# Editing a helical minibinder against an RsiG-like domain

The target is an RsiG-like domain-containing protein from Nitriliruptor sp.: MSGPGTGANEVDAALVDLPSPEALLSEAALEQLDTLDTDDLRRIRSECEAAEEGISYARRLLQGRLDILRAALDQSDHPDAGQLLAALPAIMADRGHVSDPAQARSLRVRVPADAERYAAVIDAVIAEDEVLDESGSDLSDLERVVEVLTQVEHELSARRRALFARIDGLRAELLARYKDGRADVRDLLG

The starting design is a 64-residue minibinder: MKFEEQIEILKKLLFILDKSSKEIMKNFPGNPKSSYTISLKFSNIKFLIIILIKILEKEEKKEE

Structure prediction before any mutation:
Amino acid sequence: MSGPGTGANEVDAALVDLPSPEALLSEAALEQLDTLDTDDLRRIRSECEAAEEGISYARRLLQGRLDILRAALDQSDHPDAGQLLAALPAIMADRGHVSDPAQARSLRVRVPADAERYAAVIDAVIAEDEVLDESGSDLSDLERVVEVLTQVEHELSARRRALFARIDGLRAELLARYKDGRADVRDLLG
Amino acid sequence: MKFEEQIEILKKLLFILDKSSKEIMKNFPGNPKSSYTISLKFSNIKFLIIILIKILEKEEKKEE
Repeated sequence: MSGPGTGANEVDAALVDLPSPEALLSEAALEQLDTLDTDDLRRIRSECEAAEEGISYARRLLQGRLDILRAALDQSDHPDAGQLLAALPAIMADRGHVSDPAQARSLRVRVPADAERYAAVIDAVIAEDEVLDESGSDLSDLERVVEVLTQVEHELSARRRALFARIDGLRAELLARYKDGRADVRDLLG
Repeated sequence: MKFEEQIEILKKLLFILDKSSKEIMKNFPGNPKSSYTISLKFSNIKFLIIILIKILEKEEKKEE
């Protein structure tokens, strides 16, 4: 009944096509991994790992878009095409070099199989707004887009952390079963 | 008129870039790290062109 965060609900709705950590393994189930059979643990771990790859890729796509938009906004009151083009070499060289250990963590660095879908979801957030209309107002539309995309990046980072927590728990349980003779090495390598 | 022509050229470039980048990524045999980096760069170039088109469209309206 309560709808406390309209903005959070809008971001969640926009990302419905992207993996949800709760849907893959509920928080309650994460607390009770010892009750799941080994085949389910391995399957869910594989699903979480694939989801983490996709979420991390989408997050990096979004960070690149934010870099571009912020560069356009940093150019005084009236960024123009010439000034943005002049910044192109710096934009293309800078992929958002954040040294945050959580951001640097990724199990595999590769293009996900459905990379185009992740890009389409991110771009749909921008296009759905249609706030880049014909009004002729300043760059207020871009400022709004940056605000929305920043909220999306926050959600993707939260999903990424939640997926790592699940992967870590699943790996620990599978390792414990291997040590107890209740699983073989294939369950650990996934 | 001049803005209109620039906008049309950029839209055609975006279409060609999108089609070409998808074909390159589909057939590129490089290692996973190189493919990952190139994919992100193509995506960012396409997005930059979209922003340039929007800026030019606003500049065209100001000239009217």

The binder's second helix supplies nearly all of the starting interface. Near one end, it meets target Y57, R60 and the V109–V111 loop. Its middle lies against a hydrophobic surface that includes target I68, L69, L84, L88 and M92, and its far end reaches target D80, L132 and E134. From the first helix, binder K22 forms a salt bridge with target E116.

All structures and outcomes here are computed predictions, untested at the bench. Each round edits the binder and compares the result with the running best.

## Round 1: P32I/Y36M

P32I/Y36M is expected to leave affinity about the same. Binder position 32 only grazes the target loop with either side chain. M36 keeps the tyrosine's contacts with target Y57, V109 and R110 but loses V111, while binder N44 gains hydrogen bonds to target R65. These changes may offset one another. The starting design remains the running best.

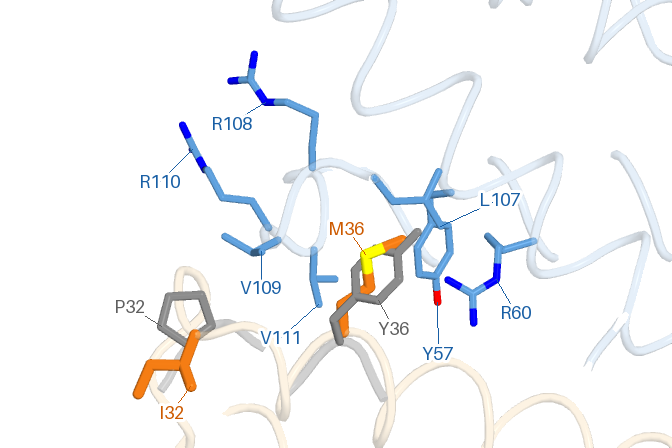
Y36M and P32I near target Y57 and V109–V111, with old side chains gray, new ones orange and target residues blue. Only one of the repeated predictions is pictured each time, with dashes for its possible hydrogen bonds; the text follows the consensus of the predictions, so the two can differ.

## Round 2: E59N

With E59N, no appreciable change in affinity is predicted. Binder E59 sits near the like charge of target D80, whereas asparagine makes no lasting contact. The repulsion is perhaps too mild to matter, and E59 stays.

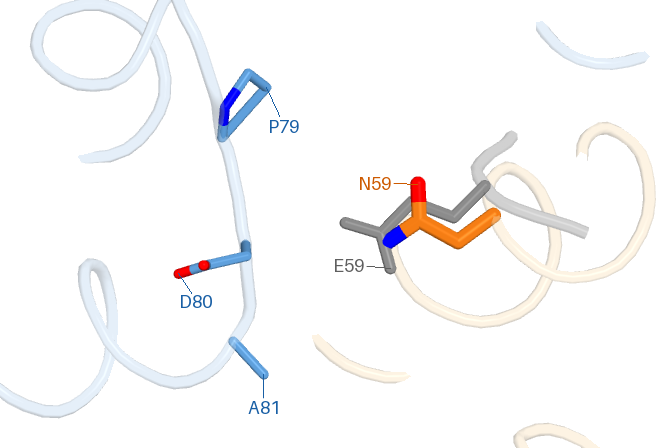
E59N beside target P79, D80 and A81.

## Round 3: K22R/F47L

K22R/F47L is expected to reduce affinity sharply. Originally, binder K22 pairs with target E116, and binder F47 rests against target R65, I68, L69 and I126. The variant cannot be placed reliably on the target, so there are no new contacts to interpret. Since arginine preserves the charge, losing the ring is the likelier cause, though the edits are not separated. Both are dropped.

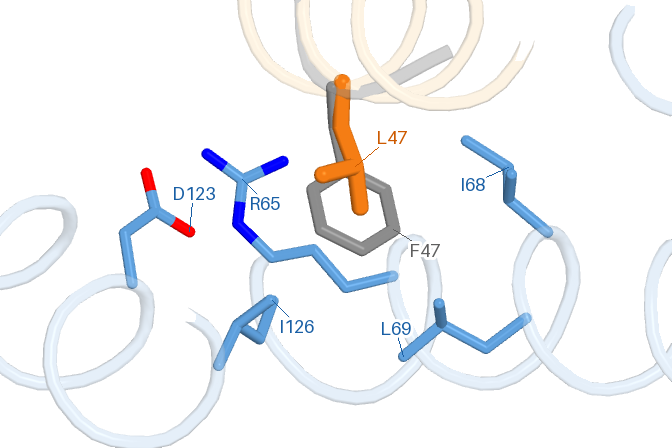
F47L among target R65, I68, L69, D123 and I126.

## Round 4: K22N/F47W

Predicted affinity holds roughly steady with K22N/F47W. Binder N22 gives up the salt bridge to target E116, and W47 retains target R65, I68 and L69 but not I126. This suggests that the bridge is dispensable and that another aromatic ring can serve at 47. The running best is unchanged.

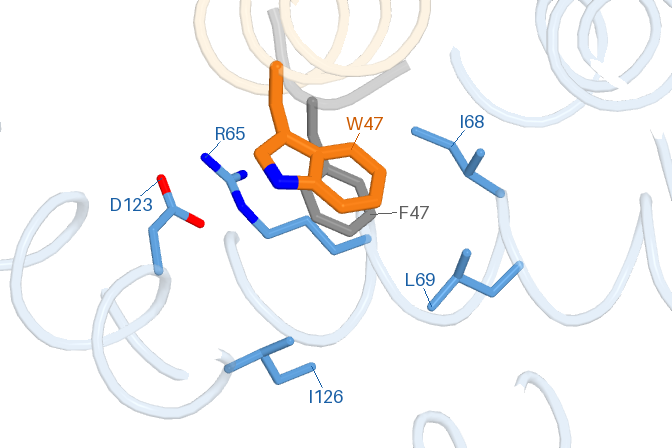
F47W with target R65, I68, L69 and I126.

## Round 5: K41R/F47I

The pair K41R/F47I is expected to reduce affinity. Binder R41 touches target M92 just as lysine does, but I47 keeps only target R65 of the ring's partners. A short, branched side chain probably cannot span this hydrophobic patch, although K41R may also contribute. Neither edit is kept.

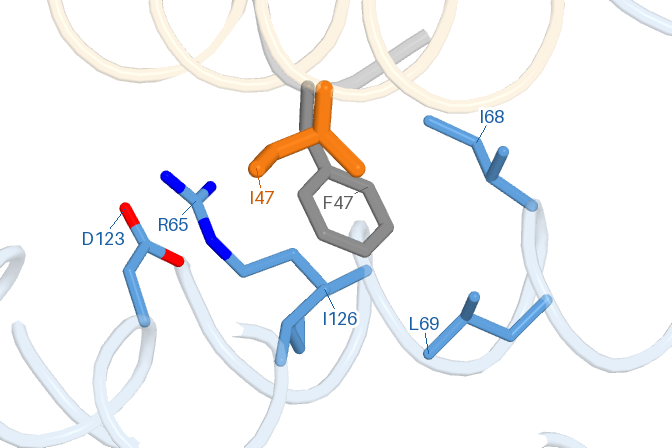
F47I near target R65, I68, L69 and I126.

## Round 6: L48F

L48F is expected to enhance affinity. Binder L48 contacts target I68, L84 and L88; phenylalanine keeps these and also reaches L85 and I91. The larger side chain plausibly fills this nonpolar pocket better, and the gain comes despite binder K41 losing its contact with target M92. This design becomes the running best.

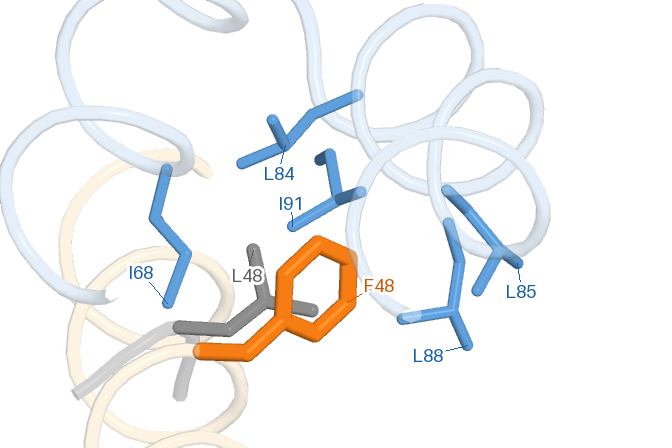
L48F among target I68, L84, L85, L88 and I91.

## Round 7: F48I/I51R

Together, F48I/I51R are expected to reduce affinity. Binder I48 reaches only target I68 and L88. R51 trades nonpolar contacts with target I68 and L69 for a salt bridge to target E130. The new charge pair apparently cannot repay the lost hydrophobic packing, but either edit could be responsible. F48 and I51 remain.

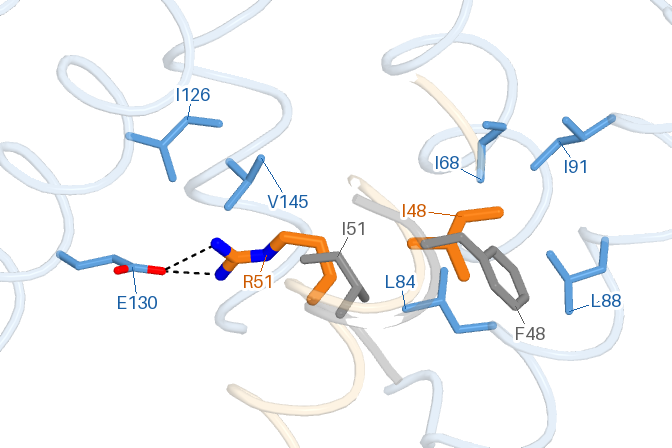
F48I and I51R with target I68, L84, L88, I91 and E130.

## Round 8: L40M/F47M

L40M/F47M is expected to reduce affinity substantially. Binder M40 preserves leucine's contacts with target Y57, R60 and L61. M47 keeps target R65, I68 and I126, but exchanges L69 for the acidic D123. These modest shifts do not explain so large a drop, though once again a variant without a ring at 47 fares poorly. Both edits are discarded.

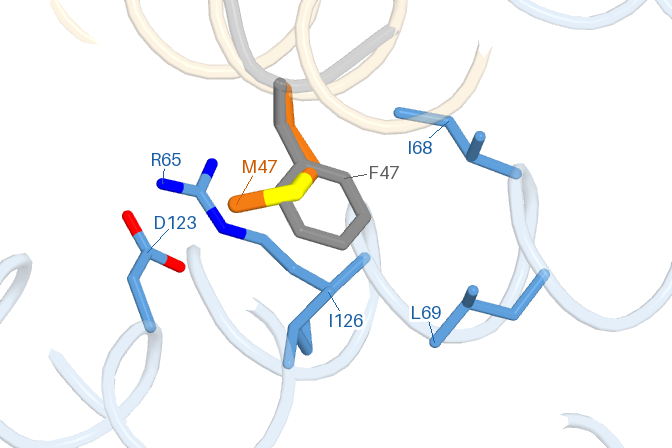
F47M beside target R65, I68, L69, D123 and I126.

## Round 9: I45W/K61E

For I45W/K61E, the prediction is essentially unchanged affinity. Binder I45 only brushes target M92, whereas tryptophan lies against both M92 and L88. Meanwhile, reversing the charge at binder 61 removes the salt bridge that K61 makes with target E134 in the running best. The effects may cancel, or both may be small. Neither edit is adopted.

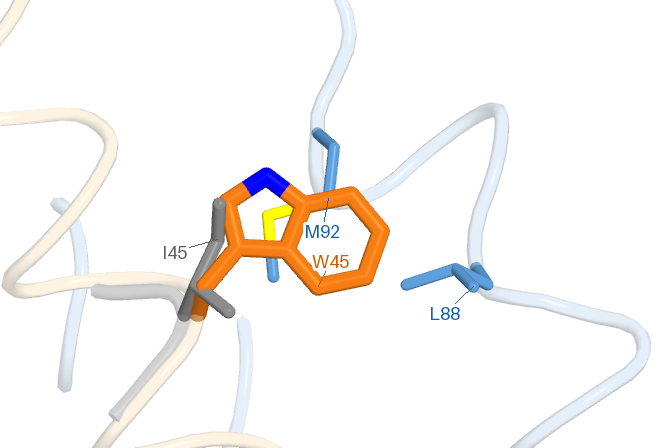
I45W next to target L88 and M92.

## Round 10: Y36F/L52G

Y36F/L52G is expected to reduce affinity. Binder F36 keeps most of the tyrosine's partners, exchanging target V111 for R60. G52 loses leucine's contact with target A81, and nearby binder F48 and I55 lose contacts too. Glycine removes a hydrophobic side chain and tends to destabilize helices, making it the likelier culprit. The running best stands.

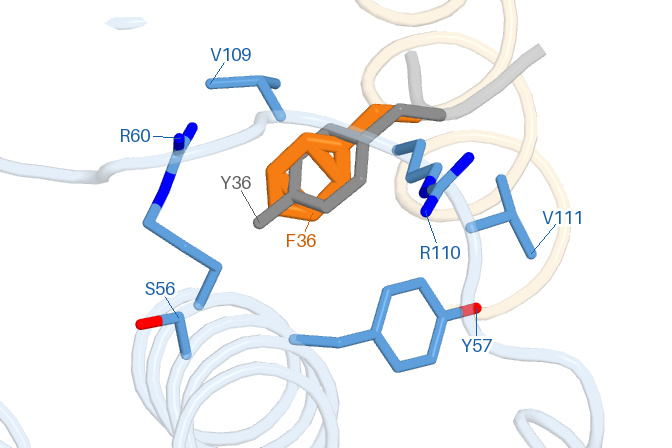
Y36F with target Y57, R60 and V109–V111.

## Round 11: F48M/K58S

F48M/K58S should leave predicted affinity near that of the running best. Binder M48 contacts target I68, L84 and L88 but not L85 or I91, and position 58 only skims target S137 before and after. Leucine has the same partners as methionine, so contacts alone do not explain why methionine is tolerated; its length and flexibility may help. F48 and K58 are retained.

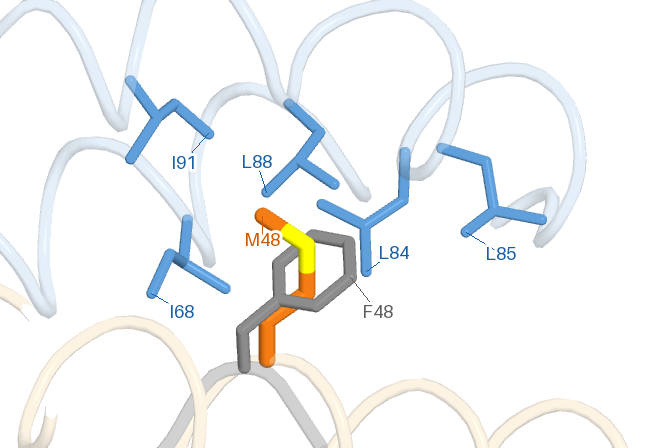
F48M among target I68, L84, L85, L88 and I91.

## Round 12: K61S

K61S alone makes little difference to expected affinity. Serine loses binder K61's salt bridge with target E134 and puts nothing in its place. As in round 9, this bridge seems to contribute little, perhaps because water competes for both charges. K61 stays.

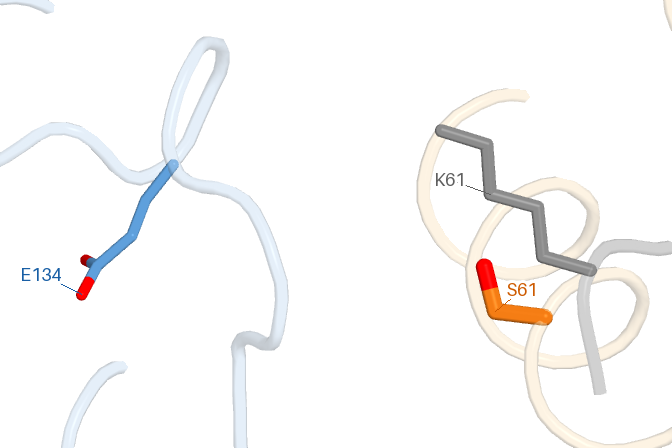
K61S near target E134.

## Round 13: T37E/K54Y

The combination T37E/K54Y is expected to enhance affinity. Binder T37 has no stable partner, while E37 forms a salt bridge with target R60, albeit near the like charge of target D94. At binder 54, lysine's contact and backbone hydrogen bond with target L132 give way to tyrosine packing against target L139 and L142, which suit an aromatic ring. Either change could explain the gain, and both enter the running best.

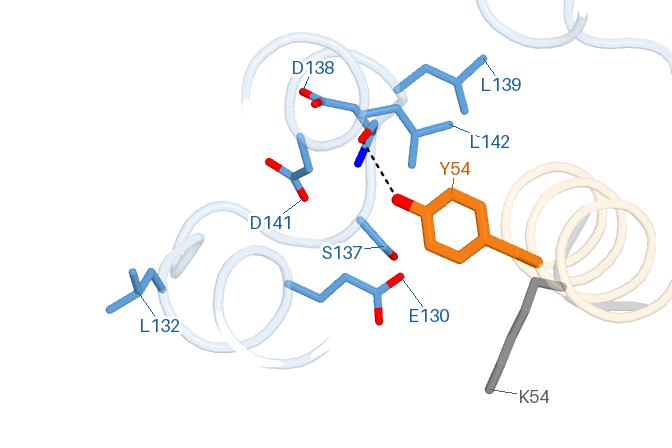
K54Y with target L132, L139 and L142.

## Round 14: E57N

No real shift in affinity is expected from E57N. Binder E57 has no persistent contact; asparagine touches target E134, and binder I50 and I53 pick up contacts around target V131 and L132. These additions apparently count for little, and the edit is not carried forward.

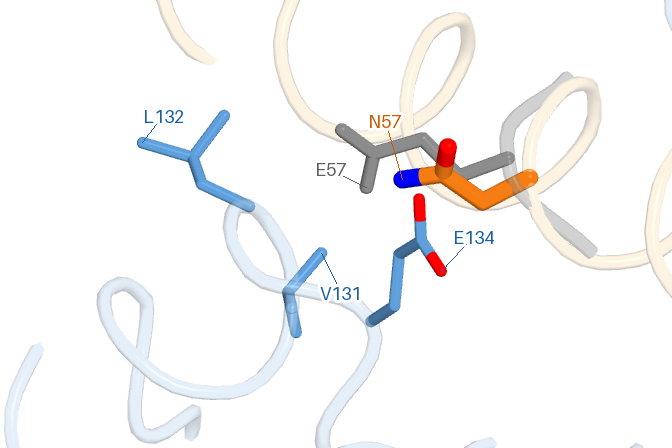
E57N near target V131, L132 and E134.

## Round 15: K58V/K62R

K58V/K62R is expected to enhance affinity. Binder K58 touches target D138, whereas valine nestles against S137, D138 and L139. Binder K62 only grazes target P79, but arginine lies against target S137 and hydrogen bonds to its backbone. Binder K61 also gains a hydrogen bond to the backbone of target S135. The helix end probably grips this loop more closely, though the credit cannot be divided. Both edits are kept.

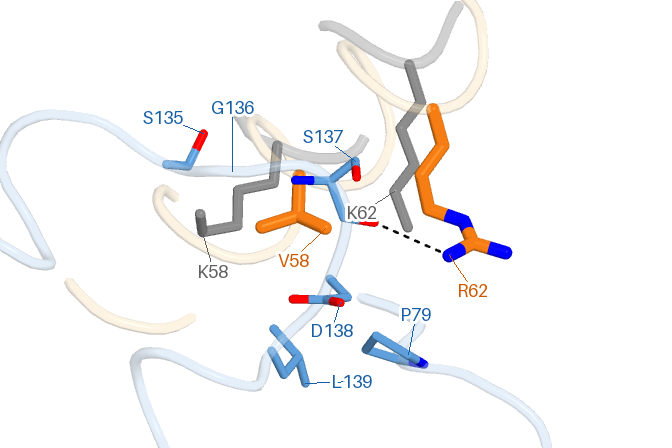
K58V and K62R along the target's S135–L139 loop, with target P79 also drawn.

## What the target wants

The best design overall carries T37E/L48F/K54Y/K58V/K62R: MKFEEQIEILKKLLFILDKSSKEIMKNFPGNPKSSYEISLKFSNIKFFIIILIYILEVEEKREE

Its interface is modelled with confidence, and its predicted affinity is far better than that of the starting design.

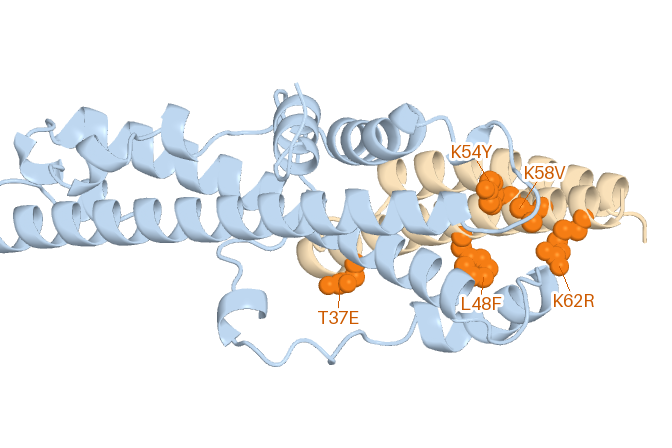
The final complex, with the target pale blue, the binder pale orange and the side chains changed from the start as orange spheres.

The predictions favor a helix with a bulky hydrophobic center. Binder 47 appears to need an aromatic ring against target R65, I68 and L69. At binder 48, phenylalanine in the pocket between target I68, L84 and L88 is the only improvement isolated to one edit, and methionine seems tolerated. Binder I51 and L52 continue this nonpolar face.

At one end, the favored design sets binder Y36 and L40 against target Y57 and pairs an acidic residue at binder 37 with target R60. At the other, it offers an aromatic at 54 to target L139 and L142, a compact hydrophobe at 58, and a long hydrogen-bond donor at 62 for the backbone of target S137. The edits at 37, 54, 58 and 62 are supported only in pairs.

The predictions argue against nonaromatic residues at binder 47, isoleucine at 48 together with arginine at 51, and glycine at 52, although each comes from a double edit. The salt bridges from binder 22 and 61, and the charges at 57 and 59, appear to matter little.